Side-chain replacements in a nanobody modelled against a nucleotidyltransferase domain protein

The target is a polymerase beta nucleotidyltransferase domain-containing protein from unclassified Ignavibacteria.

Target sequence: MNEIGKLKLKITKVLESREDLVFAYLFGSRVKDCIRFGSDLDLALYFKTDPDILEIGGLVTQLELTVDIKIDIIKLNELPIQNPVLAYNILSEGILLFCKDITLANNYKKETLVGYFDFQPMHEKFNKRFLERLTTNNFAR

Starting nanobody, numbered sequentially along the chain: QVQLQESGGGLVQPGGSLRLSCAASGTTYIDYNMGWYRQAPGKERELVASIRNGFFLKYAESVEGRFTISRDNVKNTLYLQMNSLKPEDTAMYYCRDEFTESWGQGTQVTVSS

Predicted starting complex, target first:
Amino acid sequence: MNEIGKLKLKITKVLESREDLVFAYLFGSRVKDCIRFGSDLDLALYFKTDPDILEIGGLVTQLELTVDIKIDIIKLNELPIQNPVLAYNILSEGILLFCKDITLANNYKKETLVGYFDFQPMHEKFNKRFLERLTTNNFAR
Amino acid sequence: QVQLQESGGGLVQPGGSLRLSCAASGTTYIDYNMGWYRQAPGKERELVASIRNGFFLKYAESVEGRFTISRDNVKNTLYLQMNSLKPEDTAMYYCRDEFTESWGQGTQVTVSS
């Protein structure tokens, strides 16, 4: 496992150890660019209960001390409503780090897709087909 | 840590089909983020198909409609079904675990008369 994979594993271990987190994504800038150019490493977190800003700030500090990279955190919980394009991009292009509750994560994916289609003008035929696949658990196979 | 083993490559005529398999072992969440890449002689390695977060699929334009990526999470195996093969699909095919950025050894696909 290369240096970048080891770094992802360190981040995953810190996040997964927390009881208040259900699942997490890494998205945005490539990890090597964060090391070389000082770009932020972007994390998207789904919480069991809504955290306050001090709790998020404390987590950022803990991660930055662990990996020595600037960390940016986005809360996923209401993101499909607040910014449906960003939520979709995180799920479709990001790296899932861990997931403690598959049912909740699948429901979140459905919410994200619904929010994205309501925001974006898309062909009705594609929308129906994709939602049918989710309801039959075709993605779980 | 993560070990990837490709199989299913070989020699096939144009218009033919092959199914590649990538068996994964190790301690990672391999059902999340996997991809197939290929490298033709004298060219750079390029993405062929990926599966993200269990179901977001991405294909290179050159293979869309002809190739299908899939995964069996029980067997920890990634598949690439390649139909309507063309000589330009000739390459060494690699699977990759996007989380650890680990590569398999590769399997050769040759499309020739």

All structures and effects described here are model predictions, and none has been checked by experiment.

The first step makes three replacements in the nanobody's CDR2: F55V, F56R and L57I. Phe55 lies against the target's Lys109, Leu134 and Phe139, Phe56 rests on target Leu91 and Ser92, and Leu57 only grazes target Arg133. The variant scores far below the starting design, which remains the parent, the design on which new replacements are made. No reliable bound arrangement emerges. Losing neighbouring aromatic rings and bringing a charge to a partly nonpolar surface are plausible causes, but they cannot be separated.

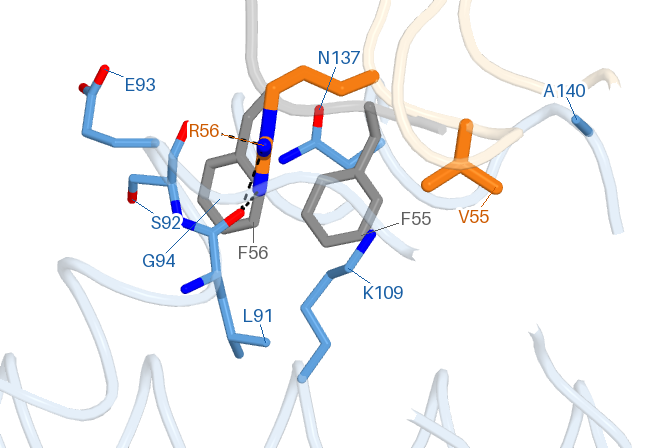
F56R and F55V near target Leu91, Ser92 and Lys109, with old side chains gray, new ones orange and target residues blue. Only one of the repeated predictions is pictured each time, with dashes for its possible hydrogen bonds; a bond that most other predictions lack is treated as absent in the text.

Step 2 combines I51N and F56W in CDR2 with T100M in CDR3. Ile51 has no lasting target contact, Phe56 rests on target Leu91 and Ser92, and Thr100 touches target Met1. Predicted affinity is higher, and this variant becomes the parent. Trp56 extends across the target's helical Tyr88, Leu91, Ser92 and Leu113 and hydrogen-bonds to the Leu91 backbone. Met100 reaches target Gly5 and Leu9, with a backbone hydrogen bond to Asn2. Asn51 stays out of contact, and Phe55 leaves target Phe139. The larger side chains probably cover more nonpolar surface, although no single replacement can take the credit.

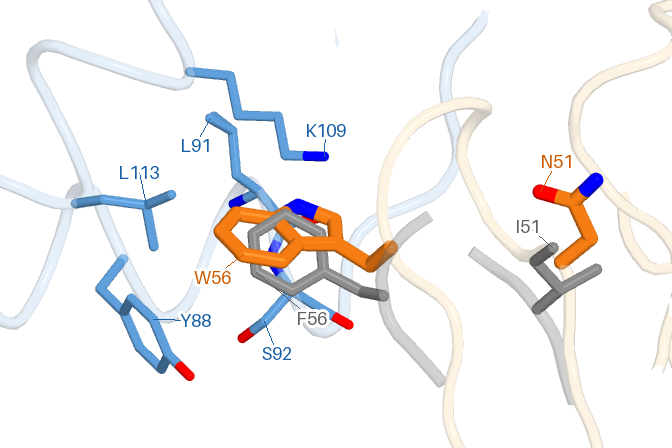
F56W and I51N, with target Tyr88, Leu91, Ser92 and Leu113.

Step 3 is N33M in CDR1, where Asn33 hydrogen-bonds to the backbone of Leu96 in a target strand. The replacement is expected to hurt and is dropped. Met33 contacts target Ile95 and Leu96, but the hydrogen bond is gone. Nonpolar contact seems a poor substitute for an amide that satisfies the strand's backbone.

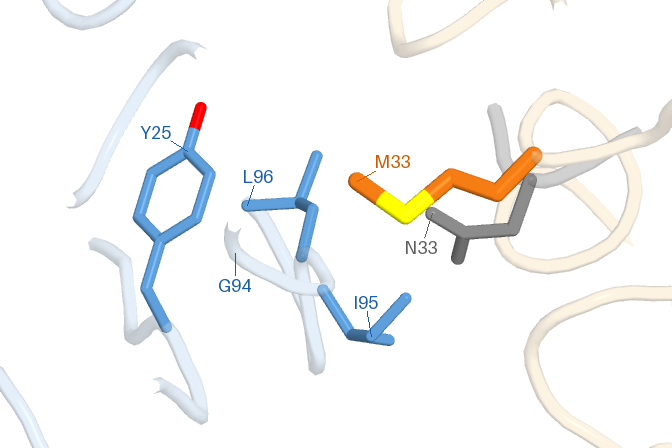
N33M beside target Ile95 and Leu96.

Step 4 pairs F55N with F99L. In this parent, Phe55 covers the target's helical Ala105, Asn106 and Lys109 and makes a backbone hydrogen bond to Lys109. Phe99, in CDR3, sits against target Lys8, Leu9 and Leu97, with a backbone hydrogen bond to Lys8. The modelled interface deteriorates, so the parent stays. Asn55 merely brushes Lys109. Leu99 keeps Lys8 but trades Leu9 and Leu97 for Ile95, while Met100 loses its bond to target Asn2. Thinner packing at either position could be responsible.

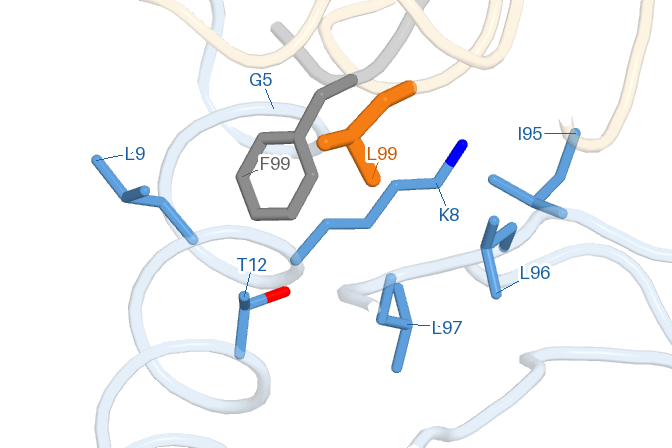
F99L among target Lys8, Leu9, Ile95 and Leu97.

In step 5, E101I replaces a CDR3 glutamate that touches target Ile4 and forms a salt bridge with target Lys8. This scores below the parent and is set aside. Ile101 lies against the target's Asn2 and Asp33 instead, and Met100 again loses its bond to Asn2. The likely cost is exchanging a charge pair for a hydrophobic group among polar neighbours.

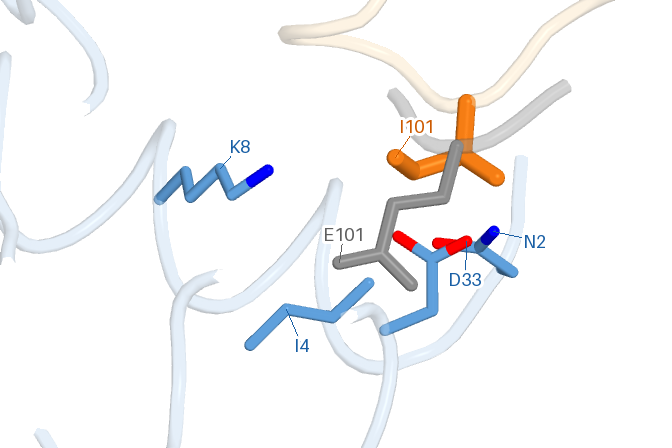
E101I with target Asn2, Ile4, Lys8 and Asp33.

Step 6 tries F99D, removing the ring that contacts target Lys8, Leu9 and Leu97. Predicted affinity is about the same, and the parent is retained. The nanobody repositions, leaving Asp99 against target Ile95 alone. Asp31 gains a salt bridge with target Lys8, Tyr32 meets target Phe98, and Arg52 bonds to the target's Ser92 backbone. Meanwhile Asn33 loses its bond to target Leu96, and Trp56 leaves target Leu91 and Leu113. Gains and losses apparently cancel, so a level outcome can conceal a different interface.

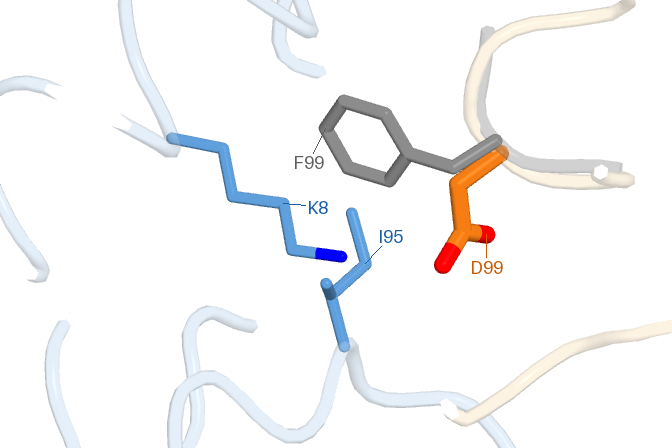
F99D near target Lys8 and Ile95, with the old binder laid onto the new pose.

With N33T, step 7 returns to the asparagine bonded to the target's Leu96 backbone. The variant scores below the parent and is discarded. Thr33 hardly reaches target Ile95, and the nanobody shifts, bringing Arg52 against target Glu93 and taking Trp56 off target Leu113. Threonine is polar, but its shorter, branched side chain probably cannot reproduce the amide's bond.

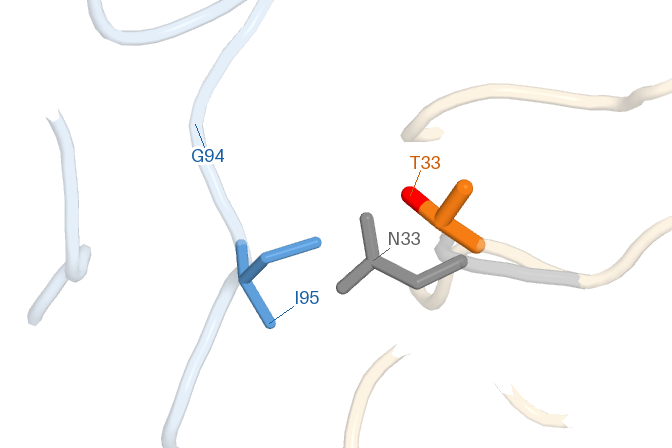
N33T near target Gly94 and Ile95, with the old binder laid onto the new pose.

Step 8 makes F99L alone, at the phenylalanine between target Lys8, Leu9 and Leu97. Predicted affinity is lower, and the parent is unchanged. As in step 4, Leu99 holds Lys8 and Ile95 but misses both target leucines, and Met100 loses its bond to target Asn2. A new hydrogen bond from Tyr29 to target Glu16 does not make up the difference. Leucine seems to lack the necessary reach, without the compensating rearrangement seen with aspartate.

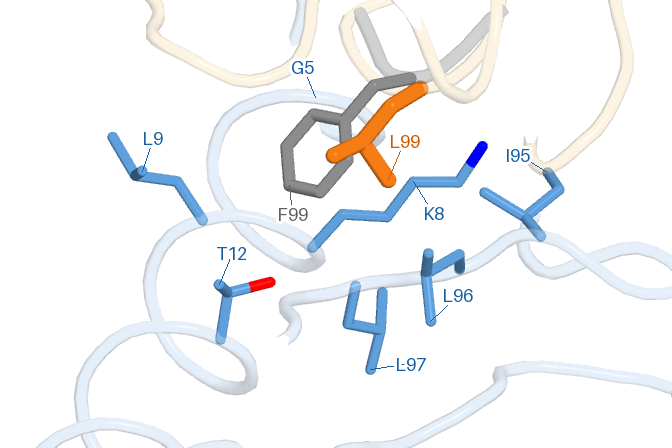
F99L with target Lys8, Leu9, Ile95 and Leu97.

Step 9 trims a CDR1 side chain with I30V, where Ile30 touches target Leu97. The modelled interface is essentially no better or worse, and the replacement is not kept. Val30 has no persistent target contact, suggesting that the isoleucine's contribution is small.

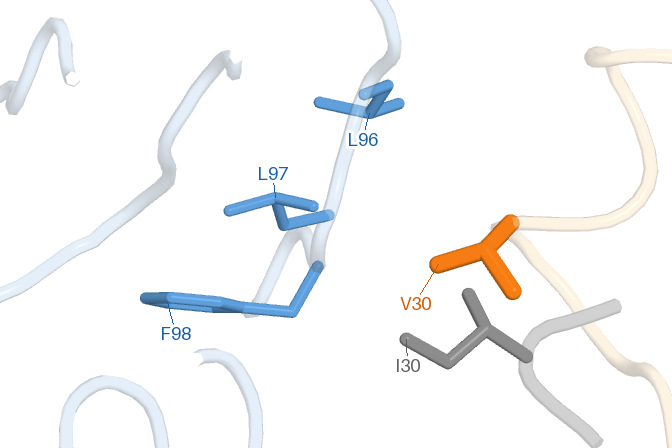
I30V beside target Leu96, Leu97 and Phe98.

Step 10 combines F99N and E101S. Phe99 contacts target Lys8, Leu9 and Leu97, while Glu101 touches target Ile4 and pairs with Lys8. The combination is expected to hurt greatly and is dropped. The model finds no convincing placement for the nanobody. Removing both the ring and the charge around Lys8 may leave CDR3 too little to hold on to.

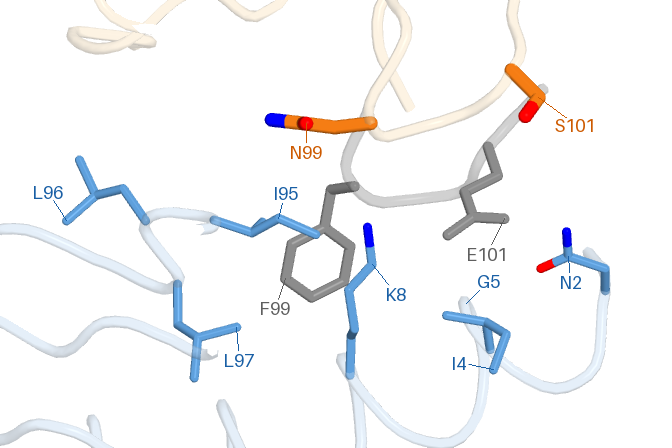
F99N and E101S near target Ile4, Lys8 and Leu97.

Step 11 brings F55K and W56F to CDR2. Phe55 covers target Ala105, Asn106 and Lys109, and Trp56 spans target Tyr88, Leu91, Ser92 and Leu113 while bonding to the Leu91 backbone. The modelled interface deteriorates, and the parent stands. In a shifted arrangement, Lys55 touches only Lys109, placing like charges together. Phe56 keeps the tryptophan's packing partners but has no ring NH to donate a hydrogen bond. Either change may contribute.

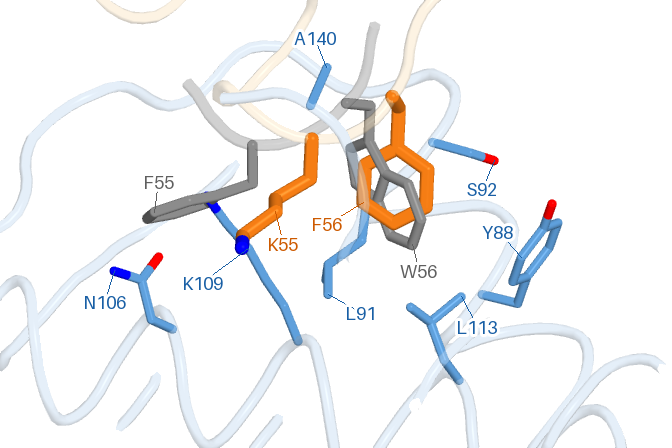
W56F and F55K with target Tyr88, Leu91, Lys109 and Leu113.

Step 12 joins N33V to W56F, replacing side chains bonded to the target backbone at Leu96 and Leu91, respectively. This pair scores below the parent and is not adopted. Val33 touches target Ile95 and Phe56 preserves the helical contacts, but both bonds disappear. Their loss probably outweighs a new backbone hydrogen bond from Glu101 to target Asn2, though the share of each is unknown.

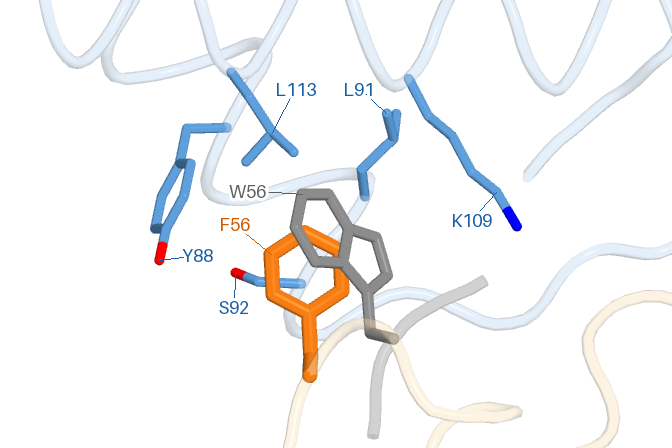
W56F against target Tyr88, Leu91, Ser92 and Leu113.

Step 13 is R52Y in CDR2, where Arg52 hydrogen-bonds to the target's Glu93 backbone and lies against Ile95. Predicted affinity is lower, so arginine stays. Tyr52 only skims target Ser92, Glu93 and Gly94. A stiff ring seems less suited than a flexible hydrogen-bond donor to this turn from helix into strand.

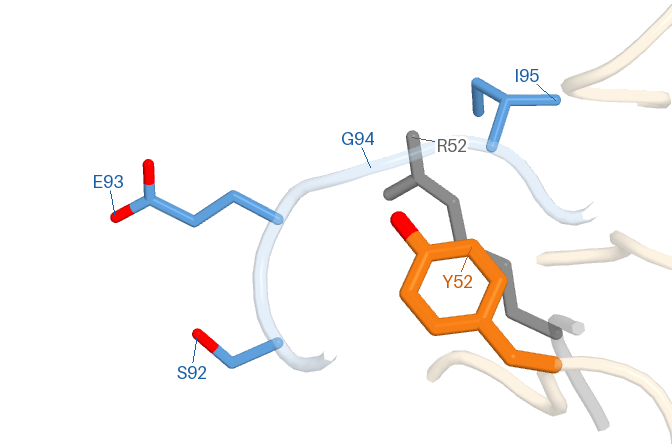
R52Y beside target Ser92, Glu93, Gly94 and Ile95.

Step 14 combines W56Y, F99W and M100R. Trp56 occupies the target patch around Leu91, Phe99 contacts target Lys8, Leu9 and Leu97, and Met100 touches target Asn2, Gly5 and Leu9. The result scores far below the parent and is abandoned. With no dependable model of the complex, the cause is uncertain. Crowding at position 99, a positive charge near Lys8 and the loss of Trp56 are all candidates.

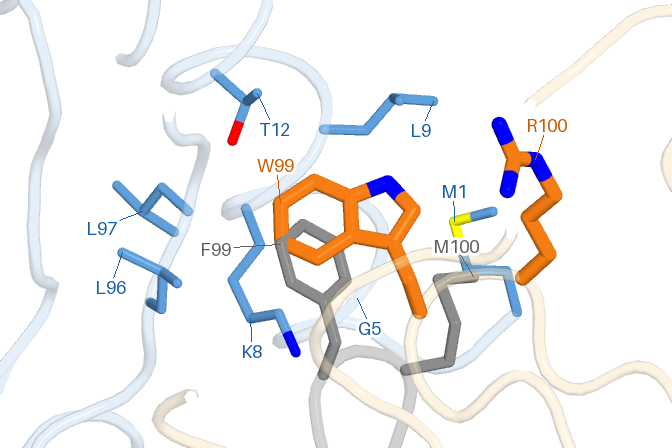
F99W and M100R near target Gly5, Lys8, Leu9 and Leu97.

In step 15, N53G removes a CDR2 side chain that touches target Tyr25, at a position hydrogen-bonded to the target's Leu91 backbone. The modelled interface improves, giving a new parent. Gly53 makes only glancing contact with target Leu96, but the nanobody shifts so that Phe55 rests on that leucine, while Met100 leaves target Leu9. Glycine's small size and backbone freedom may let the loop settle better, which could outweigh the lost hydrogen bond.

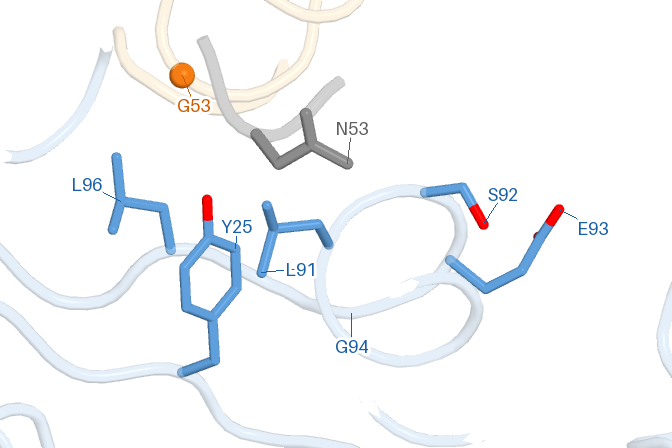
N53G with target Tyr25, Leu91 and Leu96.

Step 16 pairs D31Q in CDR1 with F99M. Asp31 has no stable target contact, and Phe99 now touches target Lys8, Leu9, Ile95 and Leu97. The pair is expected to help, and both replacements are carried forward. Gln31 remains out of contact, while Met99 keeps the same partners and the backbone hydrogen bond to Lys8. Long, flexible methionine may fit where leucine falls short, but the contacts do not reveal which replacement matters.

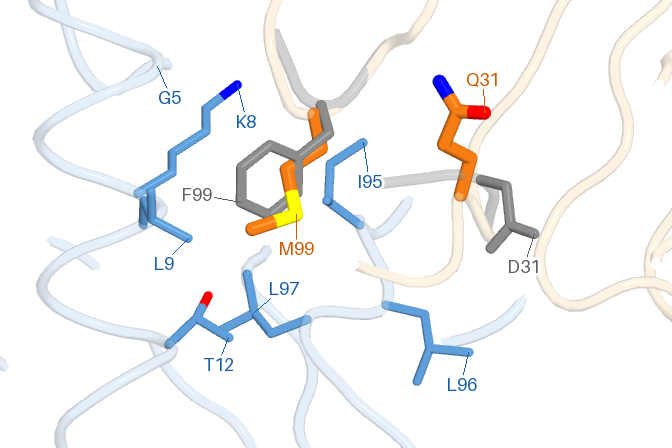
F99M and D31Q, with target Lys8, Leu9, Ile95 and Leu97.

Step 17 reverses a charge in CDR2 with K58E, where Lys58 forms a salt bridge with target Glu93. The variant scores above the parent and takes its place. Glu58 loses the bridge and scarcely touches target Ser92. These contacts do not explain the gain, though they suggest the bridge is dispensable.

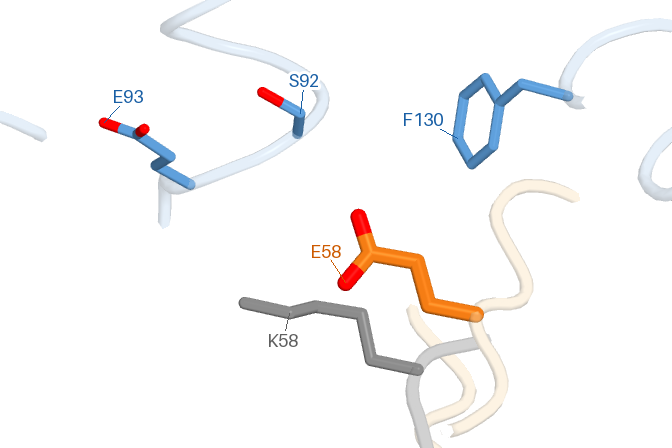
K58E near target Ser92, Glu93 and Phe130.

This is the best design overall, carrying D31Q, I51N, N53G, F56W, K58E, F99M and M100 in place of the original threonine (T100M). Its predicted affinity is far higher than that of the start, and its interface is modelled with confidence.

Final nanobody: QVQLQESGGGLVQPGGSLRLSCAASGTTYIQYNMGWYRQAPGKERELVASNRGGFWLEYAESVEGRFTISRDNVKNTLYLQMNSLKPEDTAMYYCRDEMMESWGQGTQVTVSS

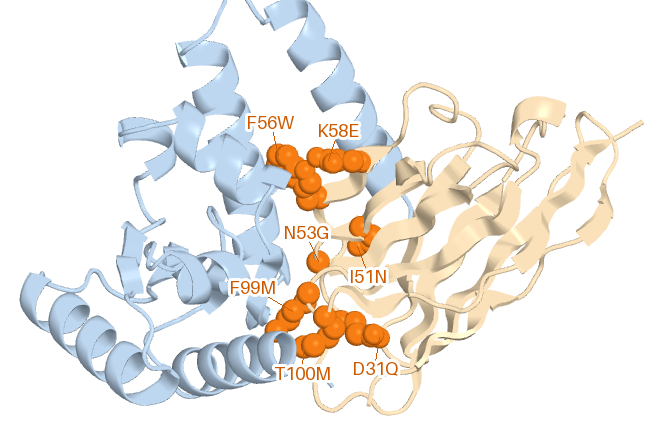
The final complex, with the target pale blue, the binder pale orange and side chains that differ from the start as orange spheres.

For this target, the predictions favor a binder that follows the strand from Ile95 to Cys99 and covers the helices around it. Along the strand, the binder's Tyr32 supplies packing and a hydrogen bond to the target's Cys99 backbone. Binder position 33 favors asparagine, bonded to the target's Leu96 backbone, and position 52 favors arginine, which in the final design bonds to the target backbone at Ser92 and Gly94.

On the helices, the favored designs carry large aromatic side chains in CDR2, with Phe55 over target Ile102, Ala105, Asn106 and Lys109, and Trp56 over target Tyr88, Leu91, Ser92 and Leu113. Nearby, glycine is preferred to asparagine at binder position 53, and glutamate to lysine at 58. In CDR3, binder position 99 suits a hydrophobic side chain that reaches target Leu9 and Leu97, such as methionine or phenylalanine. Met100 lies along the target's N-terminal helix, and Glu101 supplies a negative partner for target Lys8.

The predictions argue against methionine or threonine at binder position 33, tyrosine at 52, leucine at 99 and isoleucine at 101. They also discourage small or charged replacements for the CDR2 aromatics, although these appear only in combinations, and above all stripping neighbouring anchor residues at the same time.